# Side-chain replacements in a minibinder for a putative pterin dehydratase

The target is a putative pterin-4-alpha-carbinolamine dehydratase from Nitrosomonas eutropha.

Target sequence: MTNICDLADRKCKPCEGGVPPLRKEEAENLLKQLEQGWQLADNRISRTFSFKNYYQTMAFVNAVAWVSHQEDHHPDMMVGYNQCRVEYTTHAIGGLSENDFICAAKVDMLLIS

Starting binder: DNDAEAFKLDFKFQIKLVKLRKKYSDLPVDSPEFKKIFRKDFNKFRKKMKKLGVEIDDPEGFRFFLNFMKLLN

Backbone model:
């Protein structure tokens, strides 16, 4: 069984033309491997992260930006002064891909003790 | 102003860490050798941020940036 460390170590793969959307059961199994707080709805996964202040919020946002650029797979982010909602989906396939979960796991790993 | 400088410093620090990871790509991020190298840069960063009124937690802040570098190629 893959755990969050195993997911975060994987690399995102290009999704064009070669990867079908994950089945619901597959997506739910991968969701269980993420930190608590991730929710699956409407072919998207999302989690809201909370911080002490705007500096910590933006440091997190900047770190997510580096990870996203590196993986060439980008979330939608809604940034408040002490919160950031991170949301993944794979528009190219109209649903969820392993990349969504790989990147969510990498984001989780930014905050692991 | 101090707020603008703090955000600028954080962005520059993350750029520095991307370069640091690449320079020492042969060292595991969790190794004592890499942590010793990073500790010097983190301590300097933490001091600069404190002068700007931003407290960077230790060990939580140290771990956050270490985790960031672990995720870089």
């Amino acid at each position: 069984m893959t755990n969050i460390c195993d997911l975060a170590d994987r690399k995102c793969k290009p999704c064009e033309g070669g990867v079908p959307p994950l089945r619901k059961e597959e997506a739910e199994n991968l969701l269980k491997q993420l930190e608590q707080g991730w929710q699956l709805a409407d072919n998207r996964i999302s989690r809201t992260f909370s911080f002490k202040n705007y500096y910590q919020t933006m440091a997190f946002v900047n770190a997510v930006a580096w990870v996203s650029h590196q993986e060439d797979h980008h979330p939608d982010m809604m940034v408040g002064y002490n919160q950031c909602r991170v949301e993944y989906t794979t528009h190219a396939i109209g649903g969820l891909s392993e990349n969504d979960f790989i990147c969510a796991a990498k984001v989780d790993m930014l905050l692991i003790s | 102003d101090n707020d603008a400088e703090a955000f600028k410093l954080d962005f520059k620090f993350q750029i520095k860490l991307v370069k640091l990871r690449k320079k020492y790509s042969d060292l595991p991020v969790d190794s004592p050798e890499f942590k010793k190298i990073f500790r010097k840069d983190f301590n300097k960063f933490r001091k600069k941020m404190k002068k700007l009124g931003v407290e960077i937690d230790d060990p939580e802040g140290f771990r956050f940036f270490l985790n960031f570098m672990k995720l870089l190629n």

All structures and binding effects here are computed rather than measured, and may be mistaken.

## Round 1: Asp10→Tyr + Asn67→Phe

Asp10→Tyr + Asn67→Phe pushes predicted binding sharply downward, so the starting binder remains the template, the best design so far. Binder Asp10 hydrogen-bonds to target Tyr55 and Asn62, and binder Asn67 to the target backbone at Met109 and Ile112. The variant has no reliable bound structure. Bulky rings probably suit these polar contacts poorly, though neither replacement can be blamed alone.

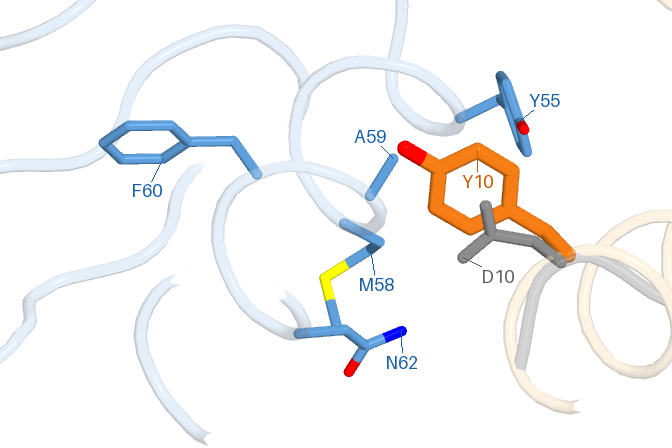
Asp10→Tyr laid onto the template's pose, with the old side chain gray, the new one orange, and target residues including Tyr55 and Asn62 blue. Throughout, dashed lines are the polar contacts of just the one model drawn; some don't hold up in repeat predictions, and the text doesn't count them.

## Round 2: Phe68→Val

The modelled interaction of the Phe68→Val variant loses strength against the template. Phe68, on the binder's third helix, rests against target Ala63, Trp66 and Leu110. Valine is also hydrophobic but probably too short to span that patch, and the binder's placement becomes uncertain.

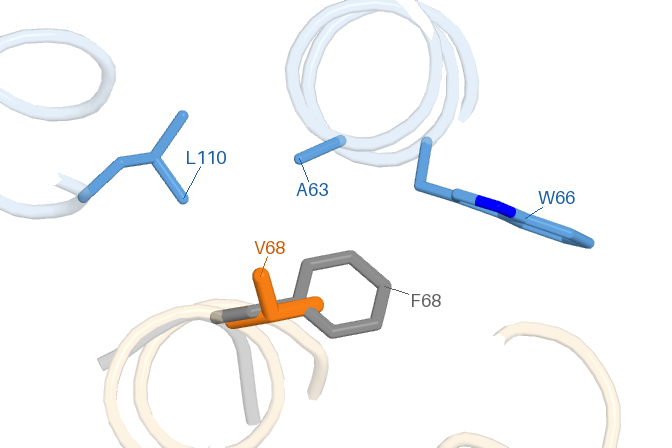
Phe68→Val beside target Ala63, Trp66 and Leu110.

## Round 3: Gln14→Arg + Leu71→Phe

Owing to Gln14→Arg + Leu71→Phe, the predicted complex weakens greatly. Binder Gln14 hydrogen-bonds to the target backbone at Ala59 and Ala63, while binder Leu71 nestles among target Val67, Lys106, Met109 and Leu110. Either larger side chain might crowd its site, but no dependable structure emerges to show which.

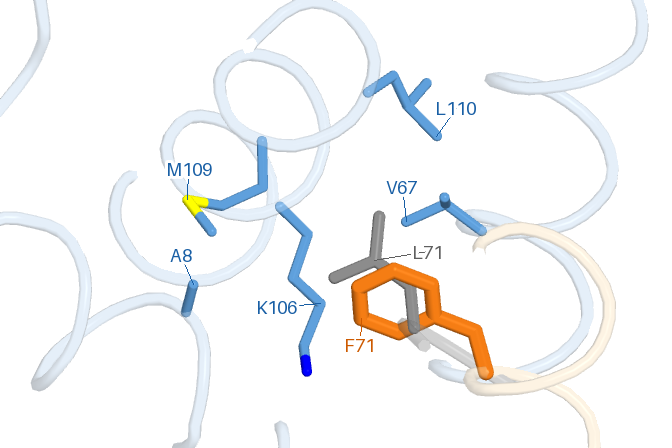
Leu71→Phe among target Val67, Lys106, Met109 and Leu110.

## Round 4: Asp10→Glu

Here Asp10→Glu is examined, and predicted binding is essentially unaffected. On the binder's first helix, the longer acid keeps the contact with target Ala59 and the hydrogen bond to Asn62. It lets go of target Tyr55, which binder Ala6 now touches, perhaps compensating. The template keeps Asp10.

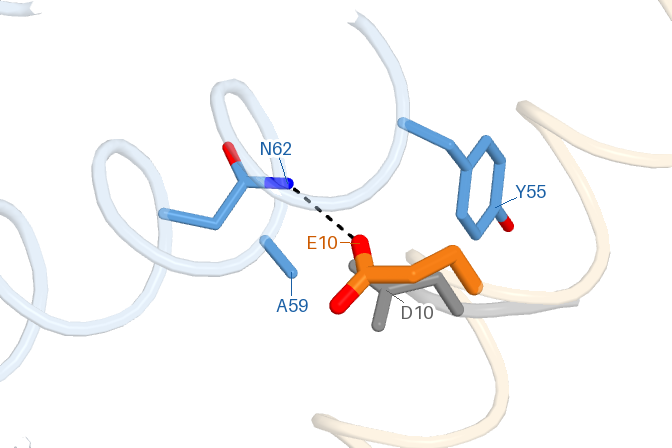
Asp10→Glu with target Tyr55, Ala59 and Asn62.

## Round 5: Asn73→Ile

Basically, Asn73→Ile moves expected binding nowhere, and it is not adopted. The binder's terminal residue gives up hydrogen bonds to target Lys11 and Gln70, and binder Asp10 loses its own to target Tyr55 and Asn62. These bonds apparently count for little, or new contacts from binder Asp3 and Ala6 to Tyr55 offset them.

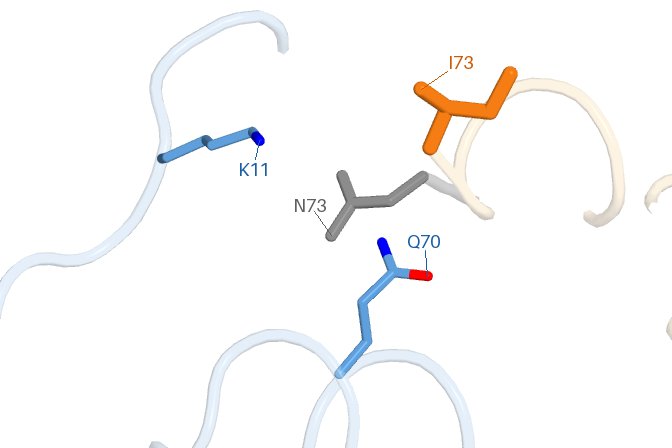
Asn73→Ile near target Lys11 and Gln70.

## Round 6: Arg63→Gln

The computed interaction of the Arg63→Gln variant gains strength, making it the new template. Both side chains lie against target Ser113 from the binder's third helix. Elsewhere, binder Gln14 picks up target Ala63, and binder Ala6 takes over from Asp10 and Met49 at target Tyr55. Shedding a long, positively charged side chain may help, but the contacts offer no clear explanation.

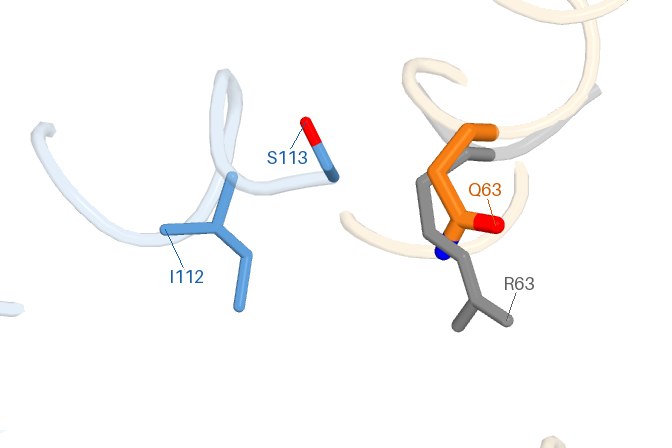
Arg63→Gln beside target Ile112 and Ser113.

## Round 7: Asn73→Thr

With Asn73→Thr, the predicted complex stays about as strong as before. The binder keeps its backbone hydrogen bond to target Gln70, and threonine's hydroxyl adds another. A bond at a presumably mobile chain end may be worth little. The template is unchanged.

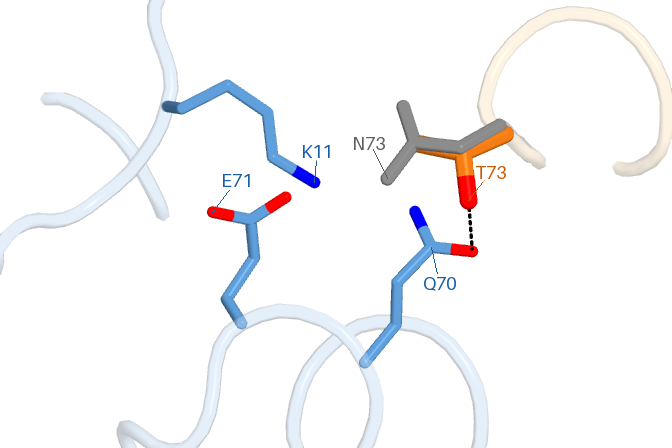
Asn73→Thr near target Lys11, Gln70 and Glu71.

## Round 8: Phe64→Tyr

Here Phe64→Tyr is tested, and predicted binding is greatly diminished. From the binder's third helix, Phe64 sits in a hydrophobic pocket of target Ala59, Phe60, Ala63, Leu110 and Leu111. The variant finds no convincing bound arrangement, perhaps because the added hydroxyl lacks room or a polar partner.

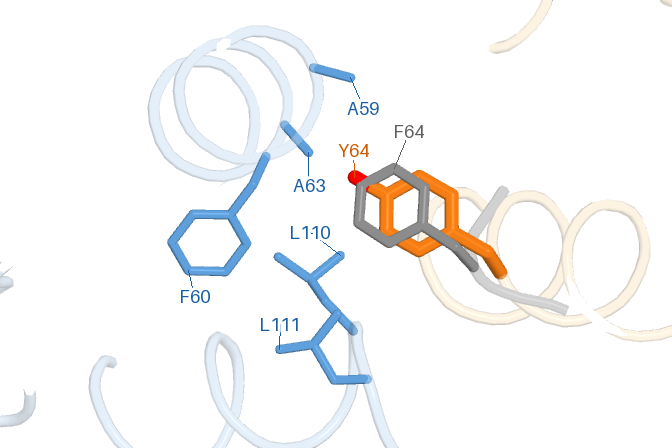
Phe64→Tyr among target Ala59, Phe60, Ala63, Leu110 and Leu111.

## Round 9: Phe64→Leu

Phe64→Leu drives computed binding far downward. Leucine offers the same target pocket a smaller, branched hydrophobe in place of a flat ring, and the binder can no longer be placed reliably. Greasiness alone seems insufficient, so shape and volume probably matter too.

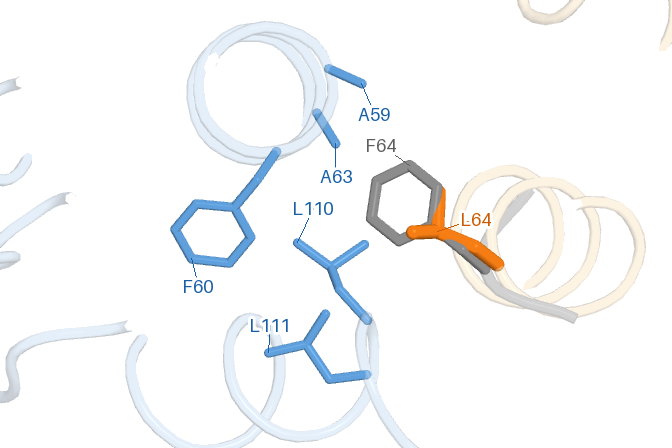
Phe64→Leu with target residues including Phe60, Leu110 and Leu111.

## Round 10: Phe64→Glu

The modelled interaction of the Phe64→Glu variant loses much of its strength against the template, leaving no trustworthy structure. Taking the ring's place would mean stripping water from a carboxylate with no opposite charge in the pocket, which is likely costly.

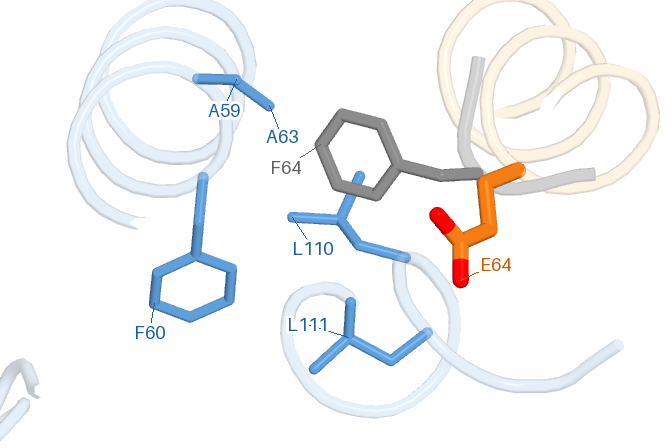
Phe64→Glu with target residues including Ala59, Phe60 and Ala63.

## Round 11: Leu72→Ser

Owing to Leu72→Ser, the predicted complex weakens. Either residue, in the binder's tail, only grazes target Gln70. However, binder Gln14, Leu71 and Asn73 lose their packing against target Ala63, Val67 and Gln70, respectively. Leucine may help indirectly by steadying the end of the third helix.

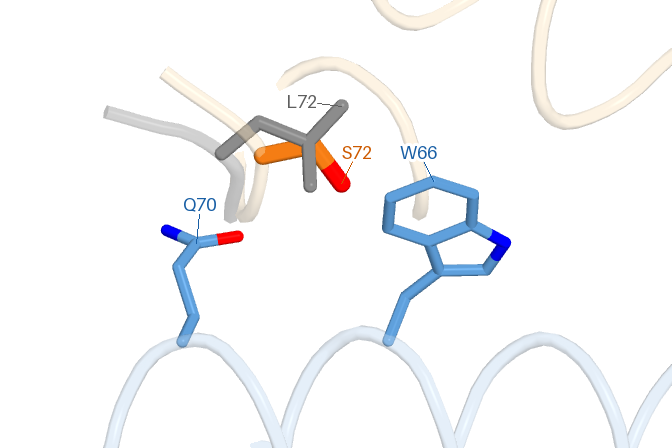
Leu72→Ser near target Trp66 and Gln70.

## Round 12: Asp3→Met + Asn73→Trp

Here Asp3→Met + Asn73→Trp is examined, and expected binding is diminished. Binder position 3 still hardly reaches target Tyr55. Tryptophan keeps the backbone hydrogen bond to target Gln70 but loses the packing there. Contacts around Tyr55 reshuffle, and binder Gln14 stops packing against target Ala63. Neither hydrophobe finds a new surface, and their effects cannot be separated.

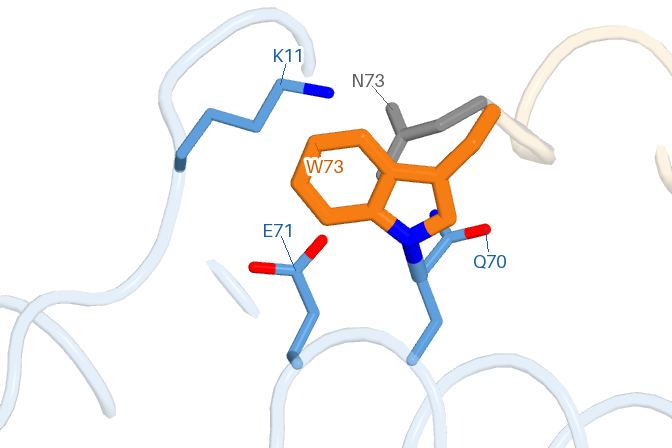
Asn73→Trp near target Lys11, Gln70 and Glu71.

## Round 13: Asp3→Glu + Phe65→Tyr

Basically, Asp3→Glu + Phe65→Tyr pushes predicted binding upward, and both replacements join the template. On the binder's first helix, the longer Glu3 leans on target Tyr55, which aspartate only brushes. On its third, Tyr65 just reaches target Ala59, where phenylalanine makes no lasting contact. Either could account for the gain.

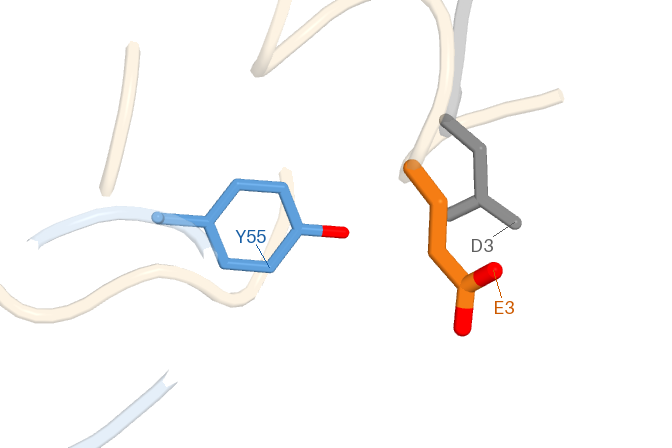
Asp3→Glu beside target Tyr55.

## Round 14: Asn73→Thr

Tried on the updated template, the Asn73→Thr variant keeps roughly the same modelled strength and is not carried forward. Threonine preserves the hydrogen bonds and packing with target Gln70 but drops a bond to target Lys11, which again looks dispensable.

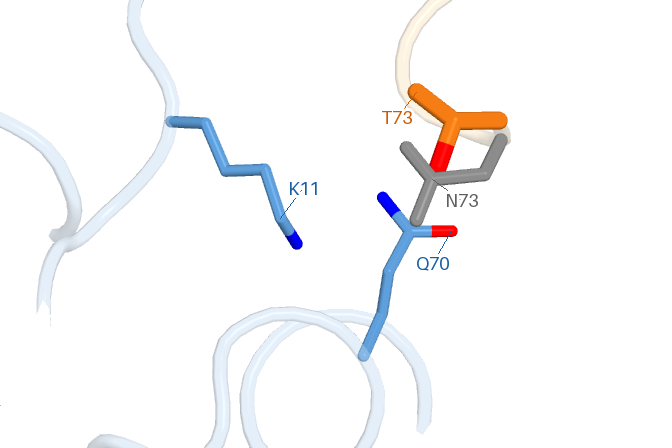
Asn73→Thr with target Lys11 and Gln70.

## Round 15: Phe7→Ile

Owing to Phe7→Ile, the predicted complex strengthens greatly, and the variant becomes the template. Here phenylalanine touches only target Met58, whereas isoleucine engages Tyr54 too. The compact hydrophobe may let the binder's first helix settle better: its Glu3, Asp10 and Phe11 gain contacts with target Tyr54, Tyr55 and Asn62, respectively. In exchange, binder Ala6 and Ile15 ease off target Tyr55 and Trp66, and Asp10 loses its hydrogen bond to Asn62.

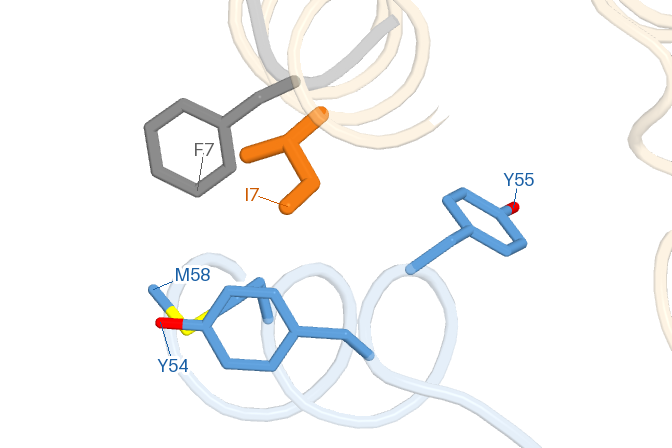
Phe7→Ile beside target Tyr54, Tyr55 and Met58.

## Round 16: Glu3→Asp + Ile15→His

Here Glu3→Asp + Ile15→His is examined. Computed binding is enhanced, and both enter the template. Binder position 3 gives up its packing and its hydrogen bond to the backbone of target Tyr54. Further along that helix, His15 lies against target Trp66, which isoleucine only skims. Ring-to-ring contact is a plausible benefit, though histidine is not tested alone.

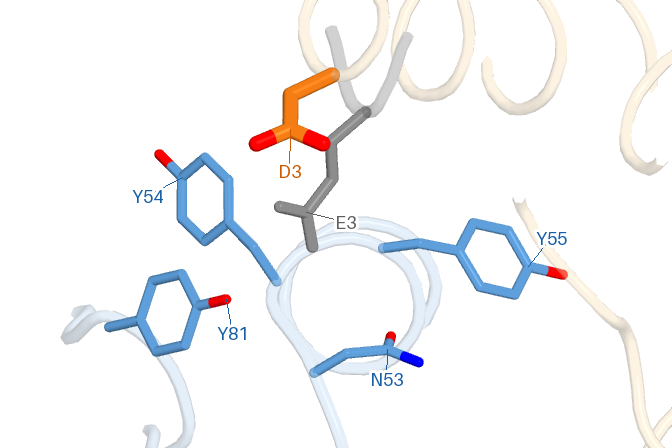
Glu3→Asp near target Asn53, Tyr54, Tyr55 and Tyr81.

## Round 17: Phe64→Met + Phe68→Glu

Phe64→Met + Phe68→Glu sends predicted binding steeply downward, with no credible bound structure. The two binder rings cover adjoining hydrophobic sites that share target Ala63 and Leu110. A flexible chain and a charge are probably poor substitutes, consistent with the earlier losses at each position.

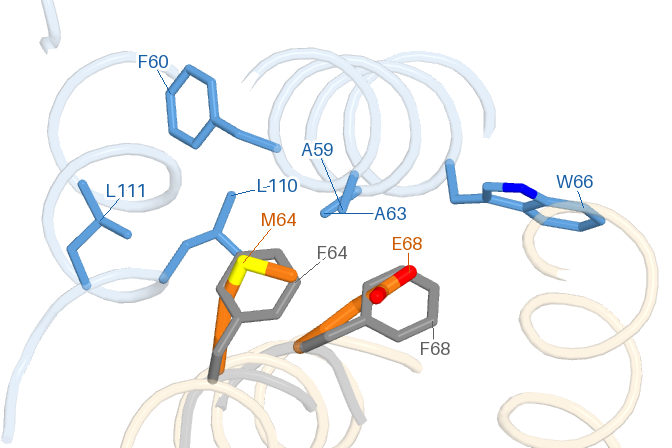
Phe64→Met + Phe68→Glu with target residues including Phe60, Ala63, Trp66 and Leu110.

## Round 18: Gln14→Ile

The modelled interaction of the Gln14→Ile variant loses strength against the template. Isoleucine, on the binder's first helix, still touches target Asn62 and Trp66, but cannot reproduce glutamine's hydrogen bonds to Asn62 and the target backbone at Ala59 and Ala63. That loss seems to outweigh contacts gained elsewhere with target Gln56, Val67 and Gln70.

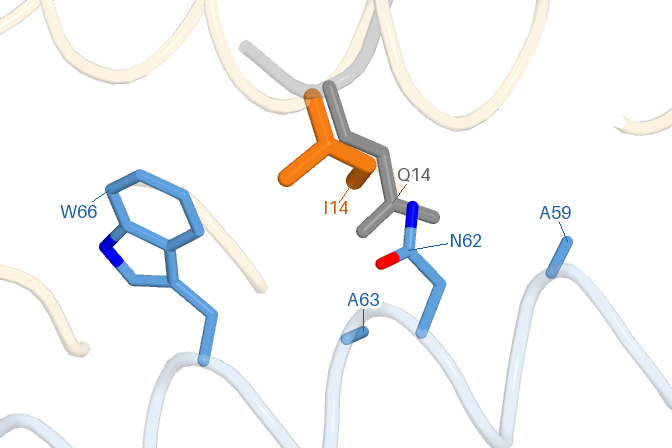
Gln14→Ile among target Ala59, Asn62, Ala63 and Trp66.

## The best design

The round 16 template ranks highest, with far better predicted binding than the start and a confidently modelled interface. It carries Phe7→Ile + Ile15→His + Arg63→Gln + Phe65→Tyr, with position 3 back at aspartate.

Final binder: DNDAEAIKLDFKFQHKLVKLRKKYSDLPVDSPEFKKIFRKDFNKFRKKMKKLGVEIDDPEGFQFYLNFMKLLN

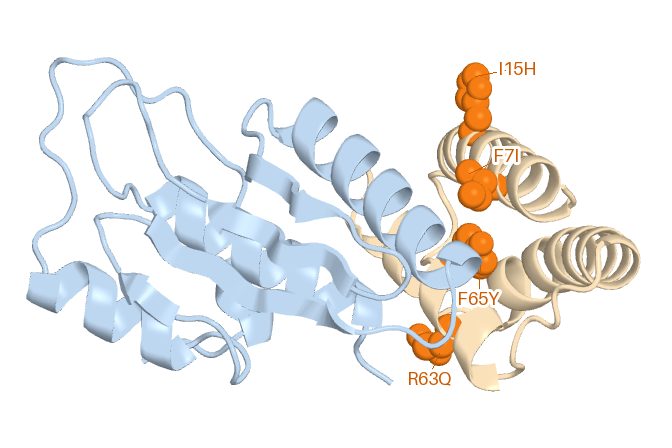
The whole final complex, with the target pale blue, the binder pale orange, and side chains that differ from the start as orange spheres.

## What this target wants

The predictions favor a hydrophobic face on the binder's third helix, with Phe64, Phe68 and Leu71 gathered around target Leu110. Phe64 is especially demanding, as even tyrosine and leucine fare far worse. Nearby, glutamine is preferred over arginine at 63. In the final model, binder Asn67 hydrogen-bonds to the target backbone and binder Tyr65 to target Tyr55, although positions 65, 67 and 71 are never varied alone.

On the binder's first helix, the predictions favor isoleucine at 7 against target Tyr54 and Met58, a hydrogen-bonding glutamine at 14, and possibly histidine at 15 against target Trp66. Binder position 10 accepts either acid, and 73 accepts asparagine, threonine or isoleucine.

The models argue against shrinking the binder's rings at 64 and 68, adding polarity at 64, removing the amide at 14, or trading Leu72 for serine, even though that leucine scarcely meets the target.